The target was adenylate kinase from Brevundimonas.

Target sequence: MNLILFGPPAAGKGTQAKRLVEERGMVQLSTGDMLRAAIASGSELGLKVKDVLARGDLVTDEIVIALIEARLPEAEAAGGAIFDGFPRTVAQAEALDLMLAKCGAKIDSVIRLKVDDAALTDRIGKRFAEQGRADDNPETFKDRLAVYNRQTAPLLPYYADQGKLTEVDGMGDIAAVAAAIDAALDA

Starting minibinder: DLFDEVEARAARLPFESDEEWVYGGADLIELIDDIEEERGEAEKQRALRIYREAVEARKRRKAAAAQ

A model of the two together, with the target as the first chain:
Amino acid sequence: MNLILFGPPAAGKGTQAKRLVEERGMVQLSTGDMLRAAIASGSELGLKVKDVLARGDLVTDEIVIALIEARLPEAEAAGGAIFDGFPRTVAQAEALDLMLAKCGAKIDSVIRLKVDDAALTDRIGKRFAEQGRADDNPETFKDRLAVYNRQTAPLLPYYADQGKLTEVDGMGDIAAVAAAIDAALDA
Amino acid sequence: DLFDEVEARAARLPFESDEEWVYGGADLIELIDDIEEERGEAEKQRALRIYREAVEARKRRKAAAAQ
Repeated sequence: MNLILFGPPAAGKGTQAKRLVEERGMVQLSTGDMLRAAIASGSELGLKVKDVLARGDLVTDEIVIALIEARLPEAEAAGGAIFDGFPRTVAQAEALDLMLAKCGAKIDSVIRLKVDDAALTDRIGKRFAEQGRADDNPETFKDRLAVYNRQTAPLLPYYADQGKLTEVDGMGDIAAVAAAIDAALDA
Repeated sequence: DLFDEVEARAARLPFESDEEWVYGGADLIELIDDIEEERGEAEKQRALRIYREAVEARKRRKAAAAQ
């Protein structure tokens, strides 16, 4: 099972990904973790990554996709892969789909945690007033939400046109959102 | 501030050790990726300029040390 999880800031996307790792044995794909693991491995890809970083070159989408490809056998032997934070553009999504197809794999499910932006912003503003968490600052939160919406907007039809997109209610508590995600995965 | 974190990490990248530079670079790339996700492409490009400047400074220091 190869899953993409879309969720705006403060929708609990990270908590849900961690739960799927723990309960389903899924492998969460993190660029930083994959880079560090590749560097430490001494593999051919790891040596390429070390050379790229030592020269100060950019880590490109091509390198990220190669890192994902290297982790794919492990993920498929376990509970599957969770893609979080990549892809963020249609170009990245297309490149990911091409690599997966060459491996005889695909994205199986795309789950969007759907929220009411105004209601979420109000909820976070109240939490900030009560708890003072820096991440809850309403002005920065609105900007982060706008970034998420702009990045996600073209990806939703890209995956919906493939019949892969399921939208779940992201406004509930952690347990309610978890139940909705599980229902979408098990359908 | 995420940019203050980027600048601080870039300033601390170990000039002389390729191994430590590579791991520090990987950590910094992860932070820049977080910036893109949370703040968007323009802010990512600002963070990347900070990283590139650190890379160029390192290249100059290595060239000087080799002489």

All structures and changes in binding described here were computed rather than measured, and reflect how a structure prediction model judged each variant's interface.

The first variant changed the binder's Ile29 to Phe. This isoleucine, in the second helix, lay against the target's Leu35 and Val59. Predicted affinity was essentially unchanged, and the starting design remained the running best. Phe29 touched Val59 but not Leu35, so the larger hydrophobic side chain apparently made no better use of this patch.

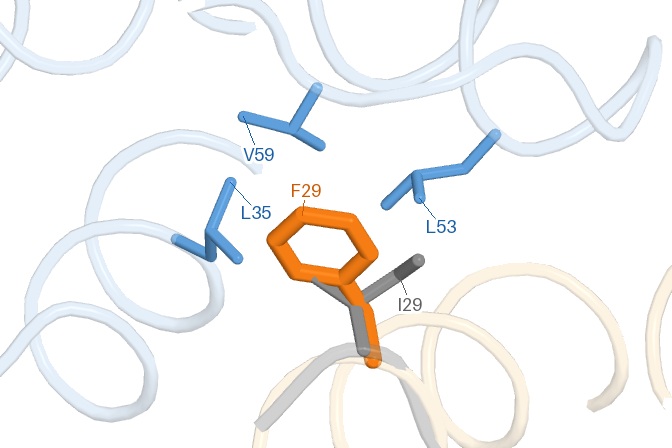
Ile29 to Phe beside the target's Leu35, Leu53 and Val59, with the old side chain gray, the new one orange and target residues blue. Each close-up shows one of several predicted models, with close polar atoms joined by dashes; the text goes by what most predictions agree on, which may be fewer bonds.

The same Ile29 was next changed to Arg, together with Arg39 to Glu at a binder position that grazed the target's Arg144 and Val147. The pair was predicted to impair binding severely. The model could not place this binder reliably, leaving its contacts unknown. Burying a charge against hydrophobic side chains is costly and may have contributed, although the charge reversal at position 39 could also have mattered.

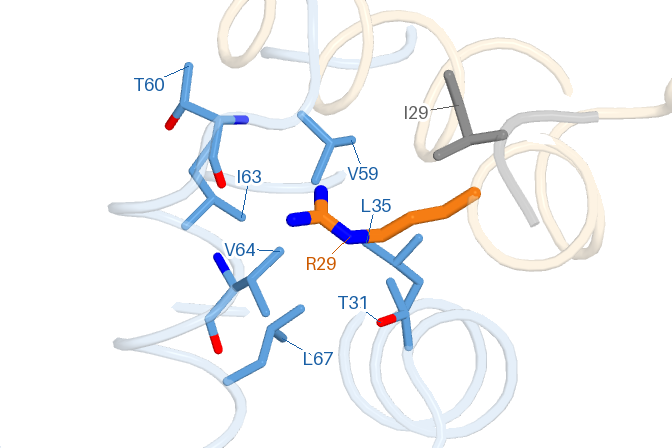
Ile29 to Arg, laid onto the earlier pose, near the target's Leu35, Val59 and Val64.

Another variant combined Ile29 to Gln with Arg61 to Tyr, in the third helix, where the arginine had no lasting contact with the target. The calculation favored it, and it became the running best. Gln29 lay against the target's Leu35 and Leu58 and hydrogen-bonded to the backbone of Val59. The binder's Ile32 also reached Leu58, while its Val55 left the target's Gly56. Glutamine can pack with its methylene groups while its amide satisfies a backbone polar group. That was a plausible source of the gain, since Tyr61 stayed clear of the target, but neither mutation was tested alone.

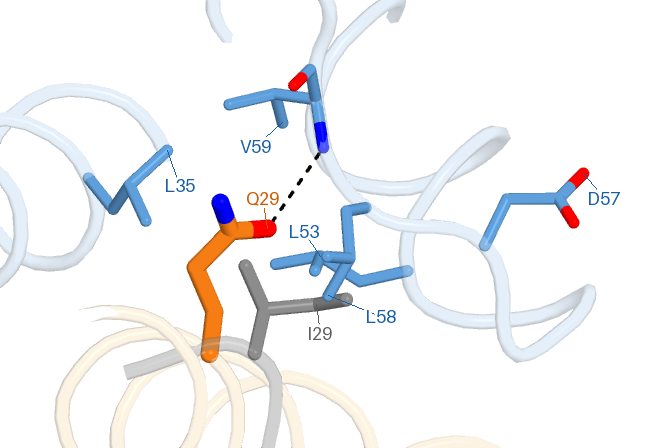
Ile29 to Gln among the target's Leu35, Leu58 and Val59.

On this background, Glu19 to Arg was paired with Glu38 to Leu, at opposite ends of the second helix. Glu19 had no steady partner, whereas Glu38 formed a salt bridge with the target's Arg144. Predicted affinity decreased sharply, and no dependable pose emerged. The salt bridge may have been an anchor that this design could not spare.

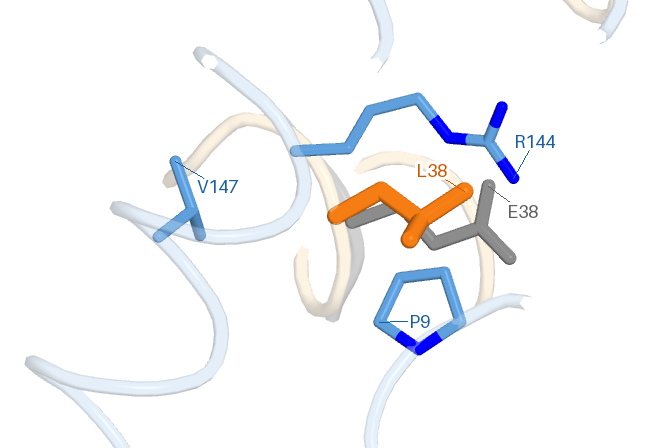
Glu38 to Leu, laid onto the earlier pose, near the target's Pro9, Arg144 and Val147.

Three mutations then came together: Tyr23 to Phe, Glu37 to Val and Lys44 to Arg. Tyr23 had rested on the target's Arg36, Ile39 and Ala40, hydrogen-bonding to the Ala40 backbone. Glu37 had paired with the target's Lys13 and touched Arg88, and Lys44 had just reached the target's Leu58. By the model, this variant was far less likely to bind. Its placement was uncertain; removing two polar interactions at once was a possible cause.

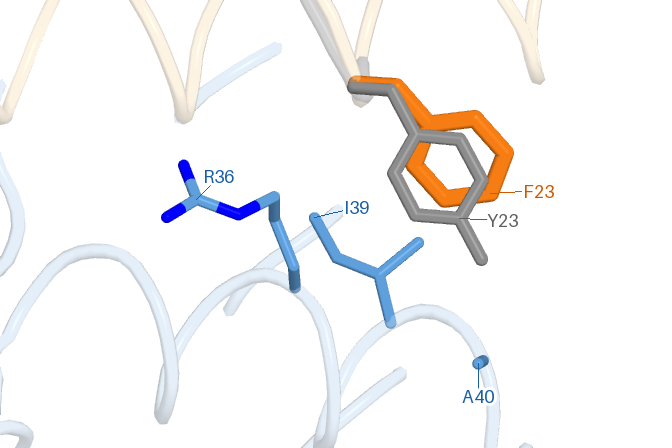
Tyr23 to Phe, laid onto the earlier pose, beside the target's Arg36, Ile39 and Ala40.

The next variant carried Val22 to Ser, Glu30 to Pro and Glu38 to Leu. Val22 had nestled among the target's Ile39, Lys50 and Leu53, and the two glutamates had formed salt bridges with its Arg36 and Arg144, respectively. The combination was predicted to destabilize the complex greatly. The binder shifted: Ser22 retained only Ile39, Pro30 grazed the target's Arg88, and Leu38 met its Asp143 and Val147. Serine offers little hydrophobic surface and proline disrupts helical hydrogen bonding, so several penalties may have added up.

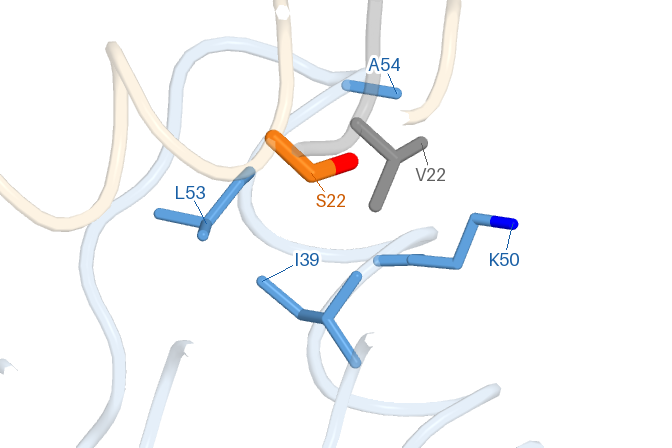
Val22 to Ser with the target's Ile39, Lys50, Leu53 and Ala54.

Glu37 to Val and Glu38 to Leu together replaced the binder's partners for the target's Lys13 and Arg144. The calculation disfavored the pair. In a shifted pose, Val37 lay on the target's Val147, Arg150 and Gln151, and Leu38 on its Asp143 and Val147. Farther back along the helix, however, the binder's Tyr23 and Ala26 lost their respective contacts with the target's Ile39 and Leu35. Packing at one end seemed to come at the expense of the other.

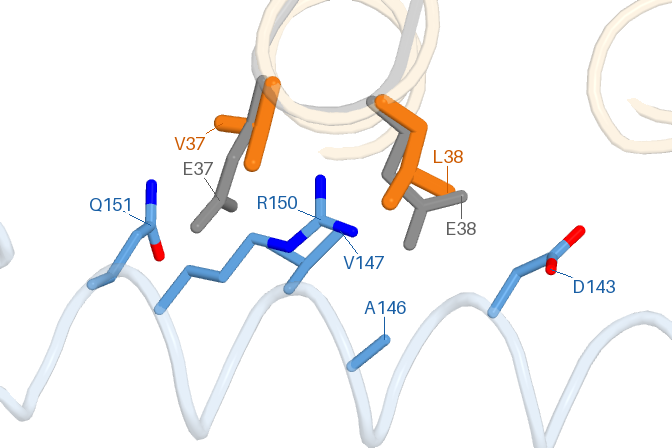
Glu37 to Val and Glu38 to Leu near the target's Asp143, Val147 and Arg150, with the old binder laid onto the new pose.

A single mutation in the third helix followed, Tyr51 to Phe. The tyrosine had covered the target's Gly56 and hydrogen-bonded to the backbone of Leu53. Removing its hydroxyl was predicted to improve binding, and Phe51 joined the running best. The ring stayed on Gly56 without the hydrogen bond. The contacts alone did not explain the gain, though the bond may have repaid too little of the cost of stripping water from the hydroxyl.

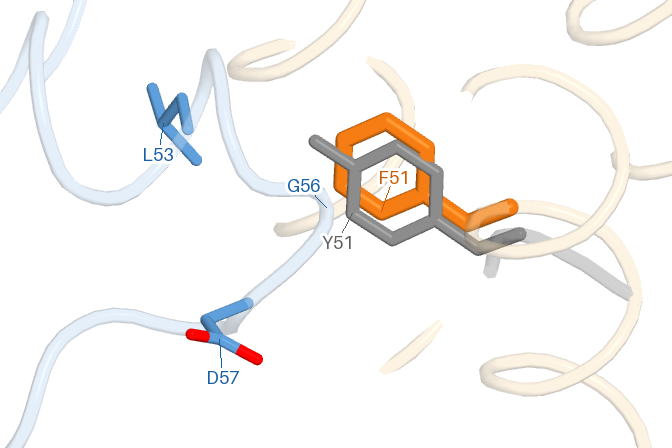
Tyr51 to Phe beside the target's Leu53, Gly56 and Asp57.

With Phe51 in place, Glu37 to Val and Glu38 to Leu were tried again. The glutamates still paired with the target's Lys13 and Arg144, and Glu37 also sat near the like charge of the target's Asp84. Predicted affinity decreased. Both new side chains settled around the target's Val147, but the binder moved, and its Ala26 and Gln29 came away from the target's Leu35. The same trade between the two ends of the helix appeared to be at work.

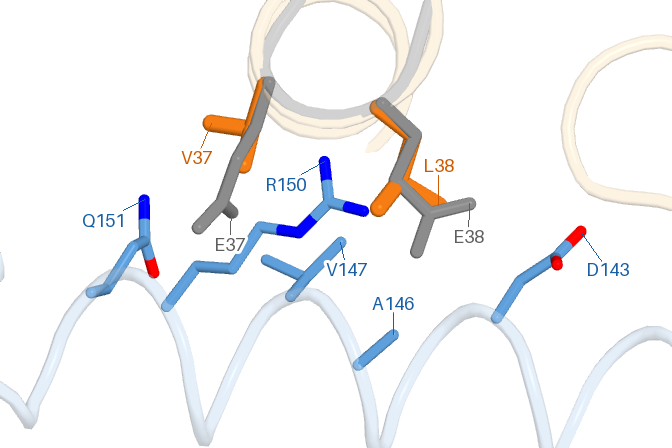
Glu37 to Val and Glu38 to Leu near the target's Ala146, Val147 and Gln151, with the old binder laid onto the new pose.

Val22 to His was then combined with Asp33 to Gln and Lys44 to Tyr. The valine occupied the target's Ile39, Lys50 and Leu53 patch, while the aspartate only brushed its Thr31 and Arg88, and the lysine its Leu58. This variant was strongly disfavored by the calculation. His22 lost Leu53, Gln33 remained peripheral and Tyr44 packed against Leu58; the salt bridge from Glu37 to the target's Lys13 also disappeared. A polar ring probably suited the hydrophobic patch poorly, but its effect was not isolated.

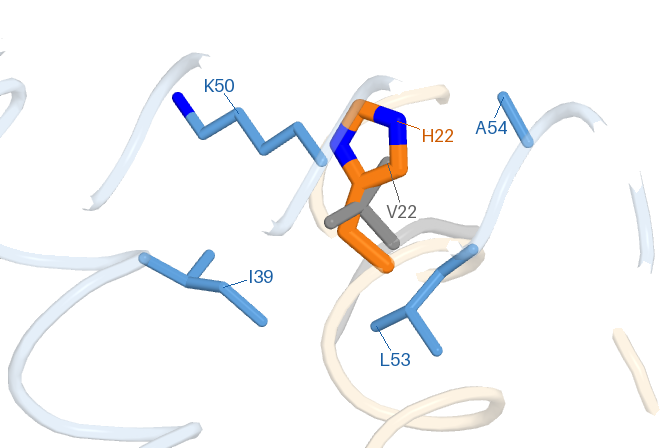
Val22 to His with the target's Ile39, Lys50, Leu53 and Ala54.

Val22 to Leu, at that same patch, was tested alongside Glu38 to Leu, which removed the partner of the target's Arg144. Together they were predicted to impair binding. Leu22 kept the valine's contacts, and Leu38 reached the target's Asp143, Ala146 and Val147. As the pose shifted, Gln29 left the target's Leu35 and Glu30 lost its salt bridge to the target's Arg36, losses that may have outweighed the new packing.

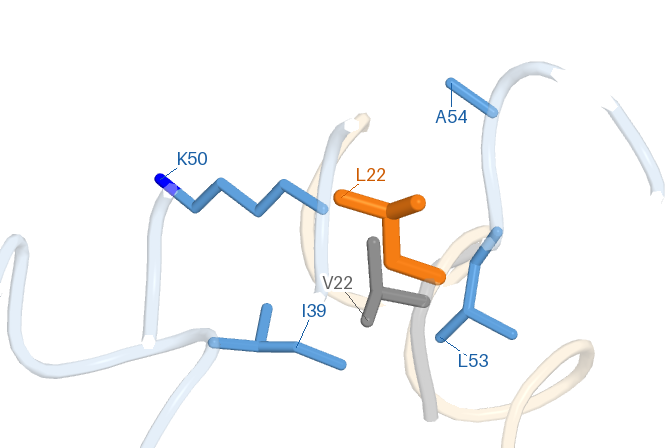
Val22 to Leu near the target's Ile39, Lys50 and Leu53, with the old binder laid onto the new pose.

Glu38 to Leu was next paired with Tyr23 to Phe, where the tyrosine lay across the target's Arg36, Ile39 and Ala40. The model judged this variant much less likely to bind. Leu38 again found the target's Asp143 and Val147 in a displaced pose, while Phe23 kept only Arg36. The binder's Asp27 lost its salt bridge to that arginine, and its Ala26 and Gln29 left the target's Leu35, suggesting a broad loosening around this target helix.

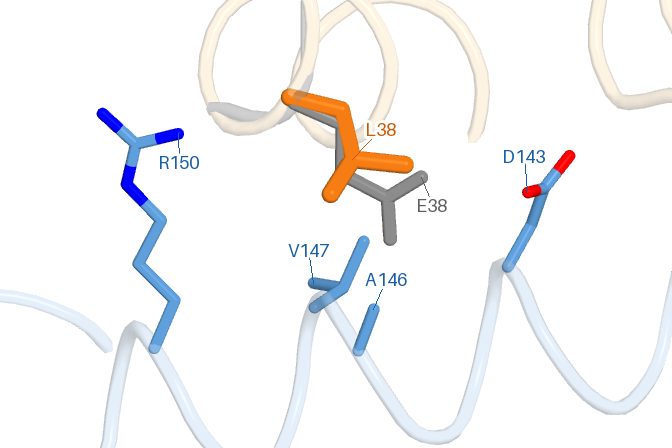
Glu38 to Leu near the target's Asp143, Ala146 and Val147, with the old binder laid onto the new pose.

Another variant joined Val22 to Leu with Glu43 to Ala. The valine touched the target's Ile39, Lys50 and Leu53; the glutamate, in the third helix, had no consistent contact. These mutations were predicted to destabilize the complex. Leu22 retained the valine's partners and added the target's Ala54, and Ala43 stayed out of the interface, so the contacts offered no clear explanation.

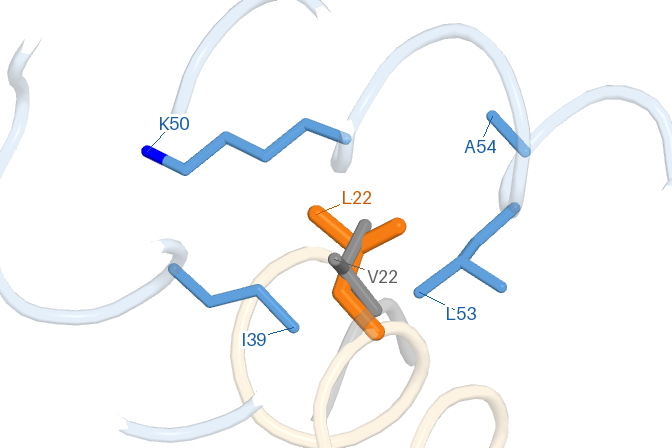
Val22 to Leu with the target's Ile39, Lys50, Leu53 and Ala54.

Val22 to Leu was also combined with Gly25 to Leu, one helical turn away, where the glycine scarcely reached the target's Leu53. Predicted affinity increased, and both leucines entered the running best. Leu22 lay on the target's Ile39 and Lys50 while Leu25 took over Leu53, although a salt bridge from the binder's Arg52 to the target's Asp57 was lost. Replacing glycine probably filled a gap and steadied the helix. The earlier Leu22 variants pointed toward Leu25 as the useful change, without separating it from the pair.

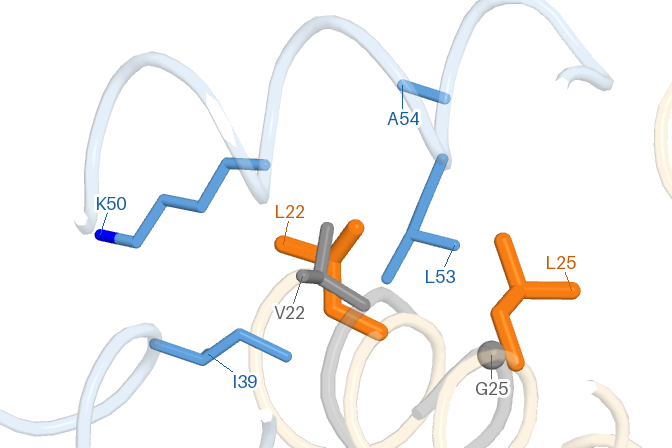
Val22 to Leu and Gly25 to Leu beside the target's Ile39, Lys50 and Leu53.

Onto this design came Glu19 to Arg, Ala26 to Leu and Glu38 to Leu. Glu19 had grazed the target's Ala40, Ala26 had touched its Leu35, and Glu38 had contacted its Pro9 and paired with Arg144. The set was predicted to stabilize the complex and became the running best. In a shifted pose, Arg19 rested on Ala40, Leu26 spanned the target's Leu35 and Leu53, and Leu38 lay on its Asp143, Ala146 and Val147. The binder's Leu2 also reached Asp143, while its Gln29 left Leu35.

Every earlier variant containing Leu38 had been disfavored, including the one with Arg19. Here the longer side chain at position 26, perhaps helped by Leu22 and Leu25, may have kept hold of the target's Leu35 as the binder moved. No single mutation could be credited.

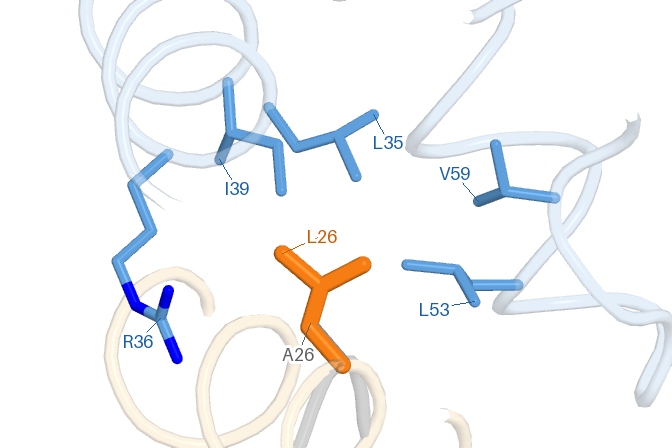
Ala26 to Leu near the target's Leu35, Arg36 and Leu53, with the old binder laid onto the new pose.

Tyr23 to Phe was then made alone. The tyrosine now lay against the target's Arg36 and Ile39 and hydrogen-bonded to the Arg36 backbone. Predicted binding hardly changed, and the running best kept Tyr23. Phe23 preserved the packing, although Arg19 slipped off the target's Ala40. In this pose the ring seemed to matter more than its hydroxyl.

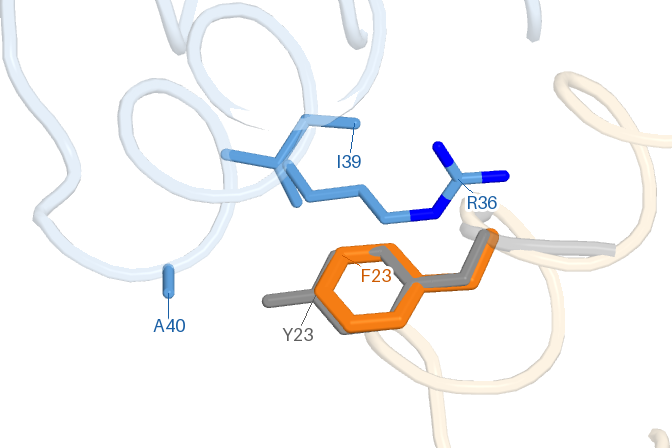
Tyr23 to Phe beside the target's Arg36, Ile39 and Ala40.

Tyr23 to Phe was also paired with Glu37 to Val. The glutamate now rested on the target's Val147, Arg150 and Gln151, forming a salt bridge and a backbone hydrogen bond with Arg150. The calculation had no clear preference, so neither mutation was kept. Both new residues retained the packing without the polar bonds, and Leu26 gained contact with the target's Arg36. Those bonds apparently added little, as is common where water competes for them.

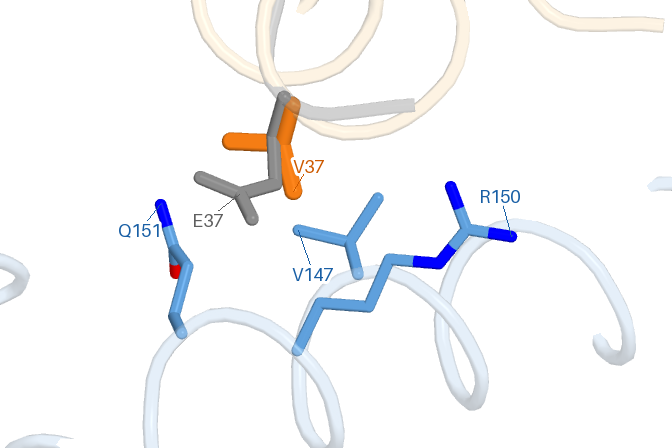
Glu37 to Val beside the target's Val147, Arg150 and Gln151.

The best design overall carried Glu19 to Arg, Val22 to Leu, Gly25 to Leu, Ala26 to Leu, Ile29 to Gln, Glu38 to Leu, Tyr51 to Phe and Arg61 to Tyr. Its interface was modelled with confidence, and it was predicted to bind far better than the starting minibinder.

Final sequence: DLFDEVEARAARLPFESDREWLYGLLDLQELIDDIEELRGEAEKQRALRIFREAVEARKRYKAAAAQ

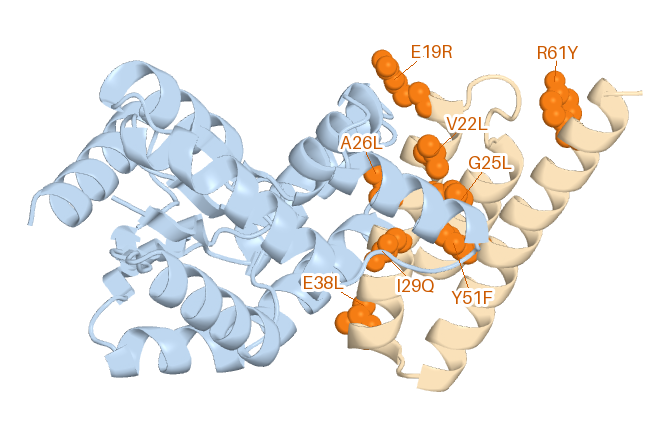
The final complex, with the target pale blue, the binder pale orange and side chains that differ from the start as orange spheres.

For this target, the predictions favored a binder whose second helix presented a hydrophobic face to the target's Leu35, Ile39 and Leu53, with leucines at binder positions 22, 25 and 26 and an aromatic ring at 23. Glutamine at 29 combined packing with a hydrogen bond to the target's Val59 backbone. The binder's Ile32, Leu48 and Phe51 covered the target loop around Leu58, with phenylalanine preferred to tyrosine at 51. Salt bridges flanked this core, from the binder's Asp27, Asp34 and Arg52 to the target's Arg36, Arg88 and Asp57, respectively. At the far end, binder positions 37 and 38 packed around the target's Val147. In the final pose, 37 accepted glutamate or valine, while leucine at 38 was favored only in the design that also had the enlarged hydrophobic face.

The predictions disfavored variants with serine or histidine at binder position 22, arginine at 29 or proline at 30, although each came with other mutations. Most consistently, they disfavored giving up the salt bridge to the target's Arg144 when the accompanying shift also weakened the binder's hold around the target's Leu35.